Mutations in a minibinder modeled against a FeoA family protein

The target is a FeoA family protein from Sporomusaceae, a member of a family associated with bacterial ferrous iron uptake. The site spans several strands, the adjoining loops and a helical surface. The binder is a 94-residue minibinder. All structures and effects on binding described here are computed, and none has been tested by experiment.

Target sequence: MKGVESMAEYLAVSHLKPGQRGRVVRLQTAEGKHIHKLTAFGLFPGAVVELEQTYPAFVLRLDRSRLAVDREIAGIILVNPIDG

Starting binder sequence: SAEELVKRLKEKGLDALAELAAEGQIAIYASKTDKGIRARPVILKKKGKKREAERVEFVGFPGPVLPFSEFSEKEQEEILDQVIDQLEEYAKQQ

A model of the two together, with the target as the first chain:
């Protein structure tokens, strides 16, 4: 019996473990007000992002830049885990 | 105010965090909202010897972020209380 791969492989970045990386698949939001800031930071499909910490804030790293986000924003950044 | 954060962290036995605070590696974000003061620390772990705090944007913070100096002394105390509580919780998760 073979399982279905696609839905099980996409995670919100908030569900990575600290220190883990993910490849961005898409930003899942109905409104665009935060999308421009996230995209300007470099969070678009194919980008690689590391989750550095989850509390007291989610901290994401892309290359040499860091971005702090709240839980709701971390929940709309969908990734494929890279480190396992 | 930075001295007060360091002092309070040491009183709680959070020496590693107190060292980071003394080195300017804990950024505090705070705003005035309809529901009161909202504050949140961000721990800026650096590689290497540089001590300068990196400026990090916070997307989704509730309300406009203001400099610490724009808060009254009473409000600054509330900010520190919230920050200490969160750093204490952070330490428990380590």
């Amino acid at each position: 019996m073979k399982g279905v791969e696609s839905m099980a492989e996409y995670l919100a970045v908030s569900h990575l473990k600290p220190g883990q990386r993910g490849r961005v698949v898409r930003l899942q939001t109905a409104e665009g007000k935060h999308i421009h800031k996230l995209t300007a930071f470099g969070l678009f499909p194919g980008a690689v992002v590391e989750l550095e910490q989850t509390y007291p804030a989610f901290v994401l790293r892309l290359d040499r830049s860091r971005l702090a986000v709240d839980r709701e924003i971390a929940g709309i950044i969908l990734v494929n885990p890279i480190d396992g | 105010s930075a001295e007060e954060l360091v002092k309070r962290l040491k009183e709680k036995g959070l020496d590693a965090l107190a060292e980071l605070a003394a080195e300017g590696q804990i950024a505090i974000y705070a705003s005035k909202t309809d529901k009161g003061i909202r504050a949140r620390p961000v721990i800026l772990k650096k590689k290497g010897k540089k001590r300068e705090a990196e400026r990090v944007e916070f997307v989704g913070f509730p309300g406009p972020v203001l400099p610490f100096s724009e808060f009254s002394e009473k409000e600054q105390e509330e900010i520190l209380d919230q920050v200490i509580d969160q750093l204490e919780e952070y330490a428990k998760q380590q």

In the starting complex, the binder's third strand pairs with the target backbone at Ala68 and Asp70. Binder Phe58 lies across target Ala57, Ala68, Val69 and Asp70, while binder Val59 meets target His34, Lys37, Leu67 and Ile73. The binder's second strand and third helix gather around the target's Tyr55–Pro56 loop. Each design is made from the running best, initially this starting binder, and compared with it.

Due to K47L, the predicted interaction is severely undermined. Lys47, in a binder loop, sits near the like charge of target Arg61. Leucine removes that pairing and rests against target Arg61, Arg64 and Arg66. The contacts do not explain the loss, although a hydrocarbon side chain may be poorly suited to such charged surroundings.

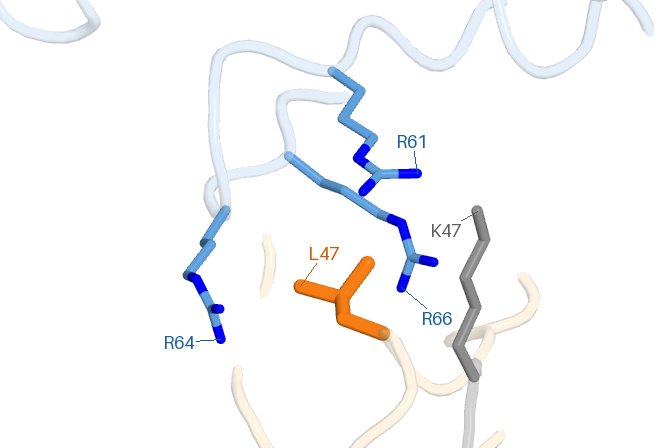
K47L beside target Arg61, Arg64 and Arg66, with the old side chain gray, the new one orange and target residues blue. Throughout, dashed lines are the polar contacts of just the one model drawn; the discussion ignores those that don't recur across predictions.

For binding to the target, the combination of I43V, E54D, G60A and Q93A is predicted to be highly detrimental. No reliable arrangement of the complex emerges. The mutations shorten the binder side chains that meet target Pro56, Arg66 and Tyr55, and add a methyl group at position 60, near target His34, Asp70 and Ile73. Their effects cannot be separated.

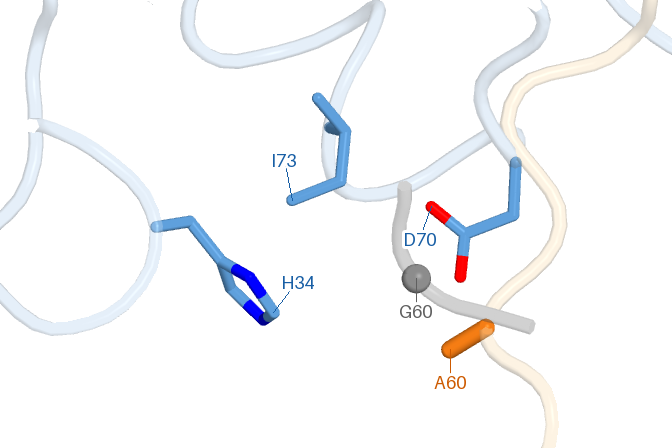
G60A, overlaid on the earlier pose, with target His34, Asp70 and Ile73.

Predicted binding under F58M is greatly impaired, and the binder's placement becomes uncertain. Methionine is hydrophobic but flexible, which suggests that the patch from target Ala57 to Ala68, Val69 and Asp70 needs the flat, rigid ring of phenylalanine in this pose.

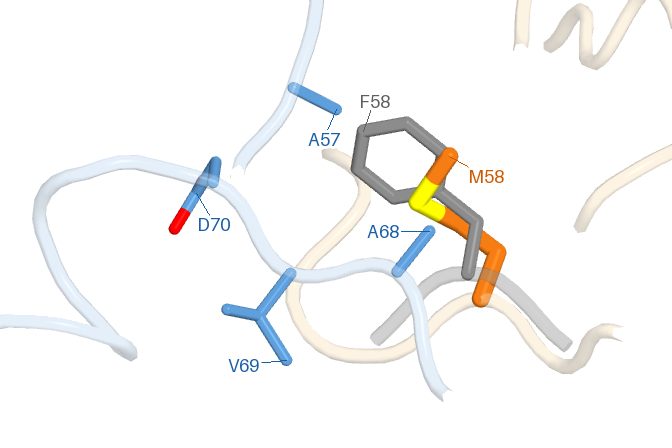
F58M with target Ala57, Ala68, Val69 and Asp70.

Binding after R40K, V42T, Q86S and E89L is predicted to be far worse than that of the running best. The model finds no dependable pose. Binder Arg40 had hydrogen-bonded to the backbone of target Pro56, binder Gln86 and Glu89 had leaned on target Tyr55, and binder Val42 had only grazed the site. Disturbing both supports of the Tyr55–Pro56 loop at once may be responsible.

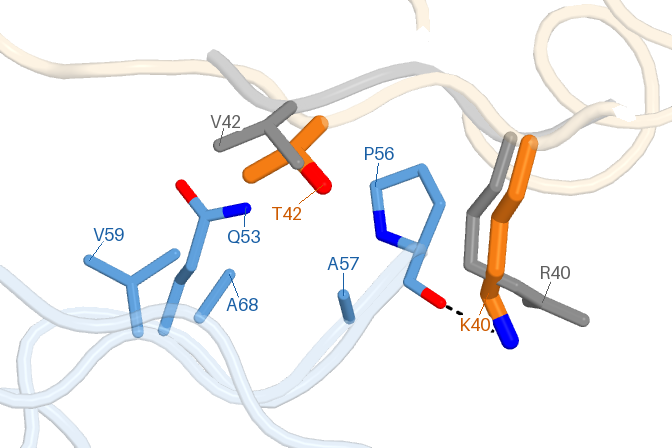
R40K and V42T with target Gln53, Pro56, Ala57, Val59 and Ala68.

When I43S is introduced, the modeled complex is much weaker and has no well-defined geometry. Binder Ile43 is a loop residue that rests on the ring of target Pro56. A small, polar serine probably cannot supply that nonpolar contact.

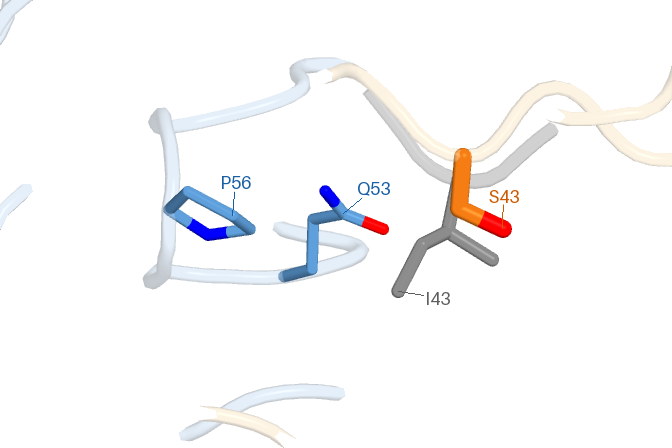
I43S with target Gln53 and Pro56.

Due to F58R, Q86V, E89F and Y90L, the computed interaction is badly undermined. The binder cannot be positioned with confidence. A charge replaces the ring at binder position 58, and the helix face covering target Tyr55 and Pro56 is reshaped. The loss of Phe58 could suffice, given F58M, but it is not isolated here.

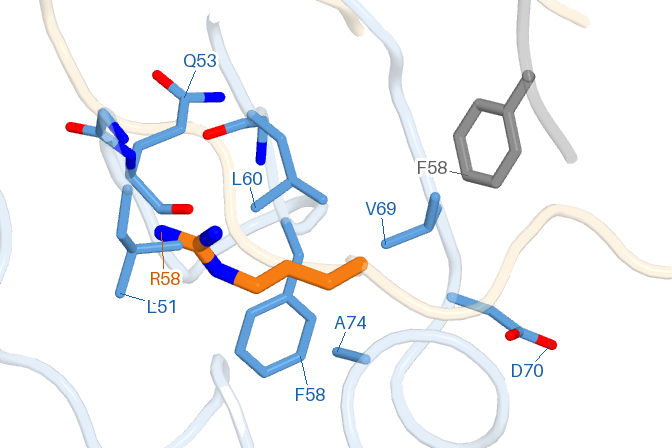
F58R, overlaid on the earlier pose, with target residues including Gln53, Val59, Val69 and Asp70.

For predicted binding, L44E, F58K, V59N and E89D together are strongly detrimental. Again no credible pose results. Binder Leu44 had little contact with the target and Glu89 touched target Tyr55, whereas binder Phe58 and Val59 formed the hydrophobic center of the paired strand. Making both of these polar is a plausible cause.

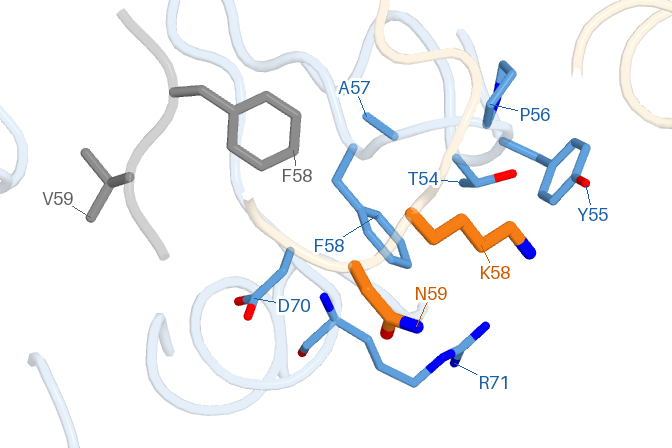
V59N and F58K, overlaid on the earlier pose, with target residues including Tyr55, Pro56, Ala57 and Asp70.

Binding under F58Y, G60S, Q86N and Q93L is predicted to be severely impaired. The binder adopts a different pose, in which its Tyr58 hydrogen-bonds to target His34 and lies among Lys37, Leu38, Phe41 and their neighbors. Binder Ser60 also meets target Phe41, but positions 86 and 93 lose their hold on target Tyr55. The new contacts apparently do not compensate for the arrangement they displace.

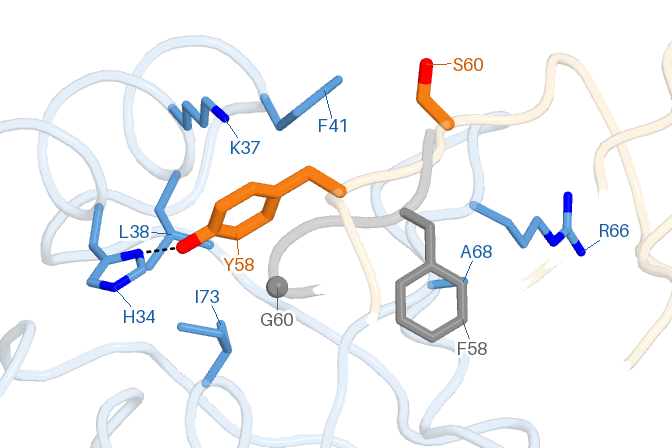
F58Y and G60S with target residues including His34, Lys37, Leu38 and Phe41.

Modeled binding after V42I, K47L, G60N and Q93P is far worse than that of the running best. The pose is unresolved. This design repeats the unfavorable K47L, enlarges binder residues at the margin of the interface, and puts a helix-disrupting proline where glutamine met target Tyr55. Any of these could contribute.

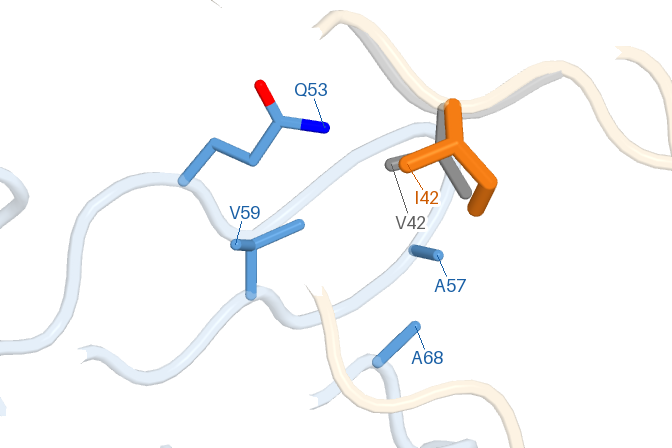
V42I, overlaid on the earlier pose, with target Gln53, Ala57, Val59 and Ala68.

When K45D is introduced, the complex is predicted to be much weaker. The backbone hydrogen bond from binder position 45 to target Arg66 gives way to a glancing contact. Binder Glu57 also loses its salt bridge to target Lys37, and binder Val59 loses its contact with His34 and its backbone pairing with Asp70. Charge reversal in the loop thus appears to loosen the third strand as well. The running best is still the starting binder.

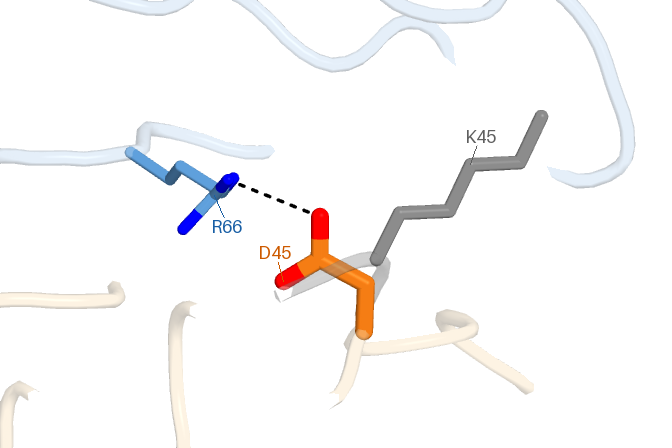
K45D with target Arg66.

Due to R40Y, P41N, L44P and K47R, the predicted interaction is reinforced. Binder Tyr40 keeps contact with target Pro56 but lacks arginine's hydrogen bond. Binder Asn41 bonds to target Gln53 through both its side chain and its backbone, which, unlike that of proline, has an amide hydrogen to donate. The backbone of binder Ile43 also bonds to Gln53, and binder Pro44 settles against target Arg66.

Binder Arg47 remains near target Arg61 but forms salt bridges with Glu50 and Glu52, and binder Lys45 also reaches Glu50. These gains seem to outweigh the loss of the earlier polar links to target Arg66 and Lys37. No single mutation can be credited, and all four are carried forward in the new running best.

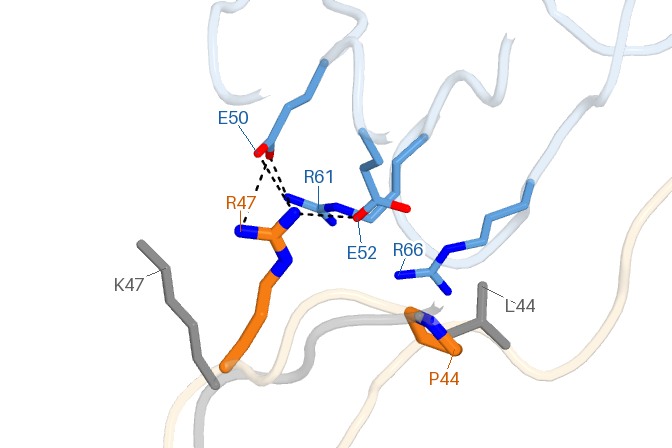
K47R and L44P with target Glu50, Glu52, Arg61 and Arg66, the old binder overlaid on the new pose.

For binding to the target, the set K45I, E54S, E57K and F58K is expected to be very detrimental. Binder Ile45 touches target Glu52, but the salt bridges from positions 45 and 47 to Glu50 disappear. Binder Lys57 keeps the backbone pairing while losing contact with target Leu67, and Lys58 only skims Ala68 and Phe41. A new hydrogen bond from binder Ser54 to target Arg66 evidently does not offset these changes.

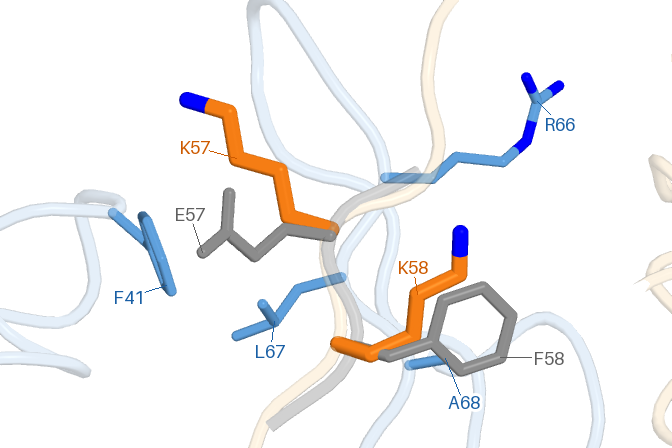
E57K and F58K with target Phe41, Arg66, Leu67 and Ala68.

Predicted binding under K45R is improved. Binder Arg45 lies along target Gly19 and Glu52 and makes a backbone hydrogen bond to Glu52, although both it and binder Arg47 now lack salt bridges to Glu50. Arginine keeps a positive charge near this acidic patch, and its longer, flat-ended side chain may fit the surface better. K45R joins the running best.

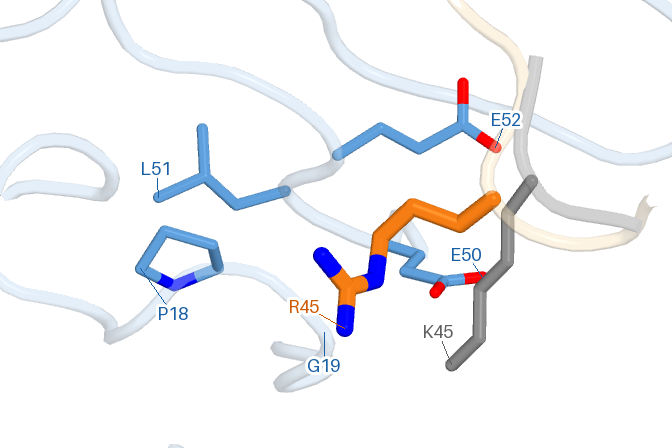
K45R with target Pro18, Gly19, Glu50, Leu51 and Glu52.

Binding after D85E is predicted to be on par with that of the running best. Neither residue at this position in the binder's third helix makes lasting contact with the target, and the charge is unchanged. Asp85 is retained.

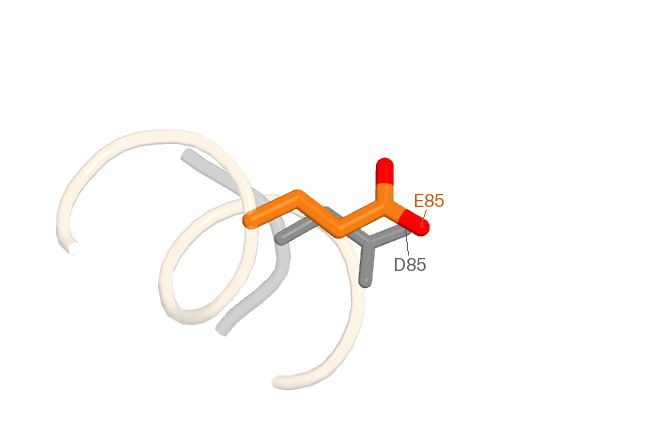
D85E, with no target residue close enough to be drawn.

When R45F is introduced, the computed complex is far weaker. Binder Phe45 still covers target Gly19 and Glu52, but the backbone hydrogen bond to Glu52 is gone. Bulk alone therefore seems insufficient here, and positive charge or hydrogen bonding probably matters as well.

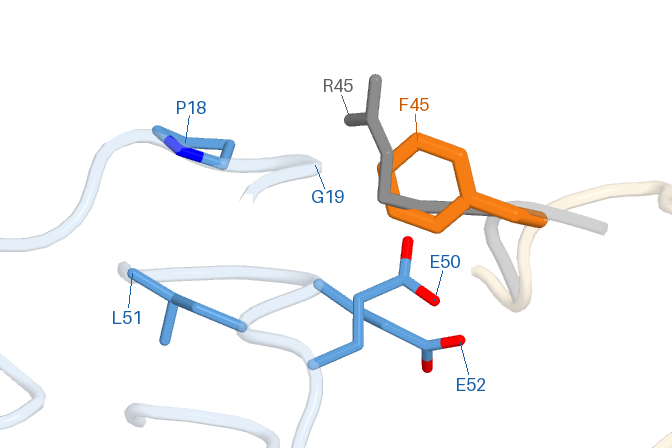
R45F with target Pro18, Gly19, Glu50, Leu51 and Glu52.

Due to E54F, the modeled interaction is reinforced. In the running best, binder Glu54 again forms a salt bridge with target Arg66, whereas phenylalanine only brushes that residue. The backbone of binder Lys46 gains a hydrogen bond to Arg66, so the benefit may come from an adjustment of the loop rather than from contact by the ring. E54F is carried forward.

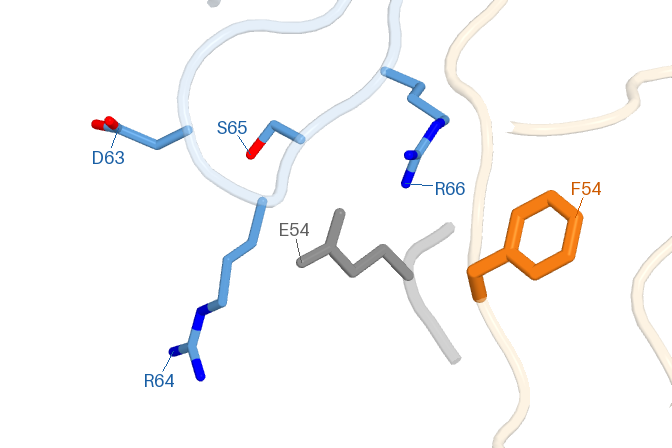
E54F with target Asp63, Arg64, Ser65 and Arg66.

For predicted binding, G60D is markedly detrimental. Binder Gly60 sits at the end of the third strand, just within reach of target His34, Asp70 and Ile73. Aspartate hydrogen-bonds to His34 and touches Ile73, but brings a negative charge close to Asp70. Binder Lys46 also loses its hold on target Arg61 and Arg66. Repulsion, crowding or the loss of glycine's flexibility could be the cause.

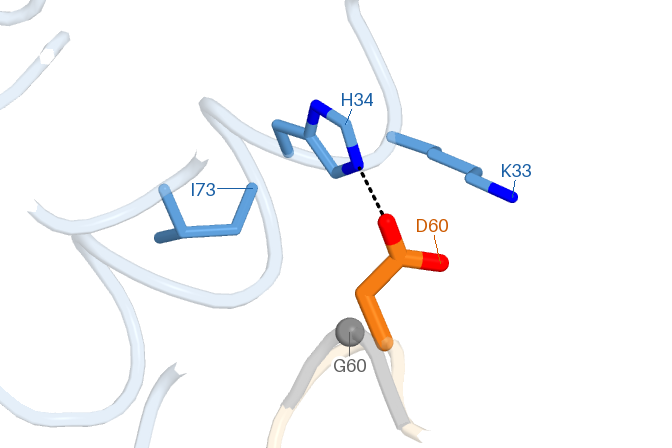
G60D with target Lys33, His34 and Ile73.

Binding under R45E is predicted to be impaired. In the running best, binder Arg45 lies against target Pro18, Gly19 and Glu52 and bonds to Glu52 through both backbone and side chain. Glutamate keeps only faint contact, and the neighboring Lys46 loses its bond to target Arg66. A negative charge probably suits this acidic patch poorly, so Arg45 stays.

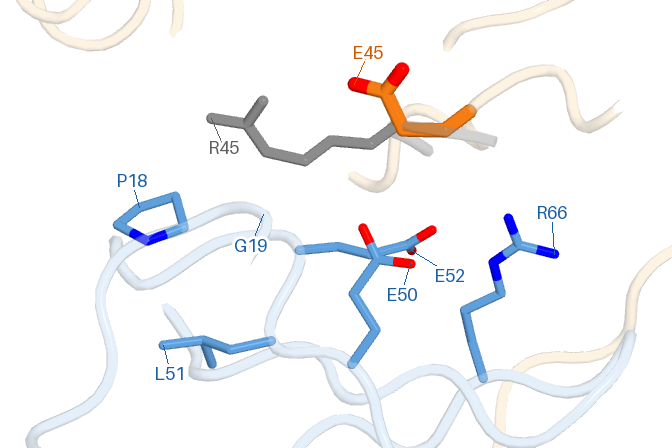
R45E with target residues including Pro18, Gly19, Glu50, Glu52 and Arg66.

The best design overall carries R40Y, P41N, L44P, K45R, K47R and E54F. It is predicted to bind far better than the starting binder, and its interface is modeled with confidence.

Final binder sequence: SAEELVKRLKEKGLDALAELAAEGQIAIYASKTDKGIRAYNVIPRKRGKKREAFRVEFVGFPGPVLPFSEFSEKEQEEILDQVIDQLEEYAKQQ

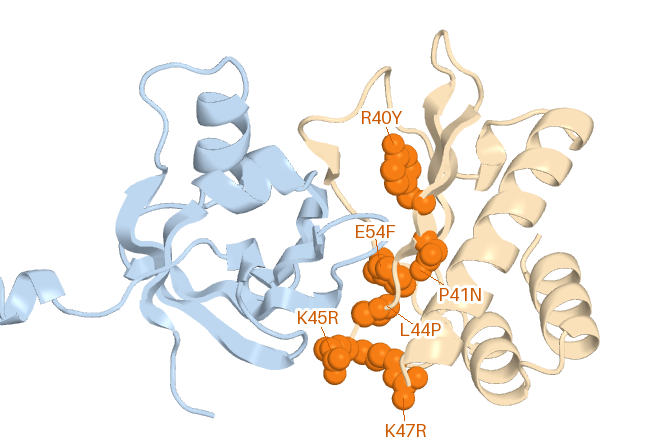
The final complex, with the target pale blue, the binder pale orange and side chains that differ from the start as orange spheres.

The predictions favor a binder that pairs its backbone with the target at two places. Binder Glu57 and Val59 bond to target Arg66 and Ala68, while binder positions 41, 43, 45 and 46 bond to target Gln53, Glu52 and Arg66. Hydrophobic side chains support the first pairing: binder Phe58 on target Ala68, binder Val59 among His34, Lys37, Leu38 and Leu67, and binder Phe61 across Ala57, Ala68, Val69 and Asp70. Binder Tyr40 and Gln86 cover the target's Tyr55–Pro56 loop.

Arginine is the best residue tried at binder position 45, beside target Gly19 and Glu52. Asn41 and Arg47 supply polar groups toward this side of the site, though they are favored only as part of a group with Tyr40 and Pro44. At position 54, phenylalanine is preferred to a salt-bridging glutamate. The predictions disfavor acidic or aromatic residues at 45 and aspartate in place of Gly60, and, in the starting pose, serine at 43 and leucine at 47. Phe58 is best left in place, since every design that replaces it is predicted to bind far worse.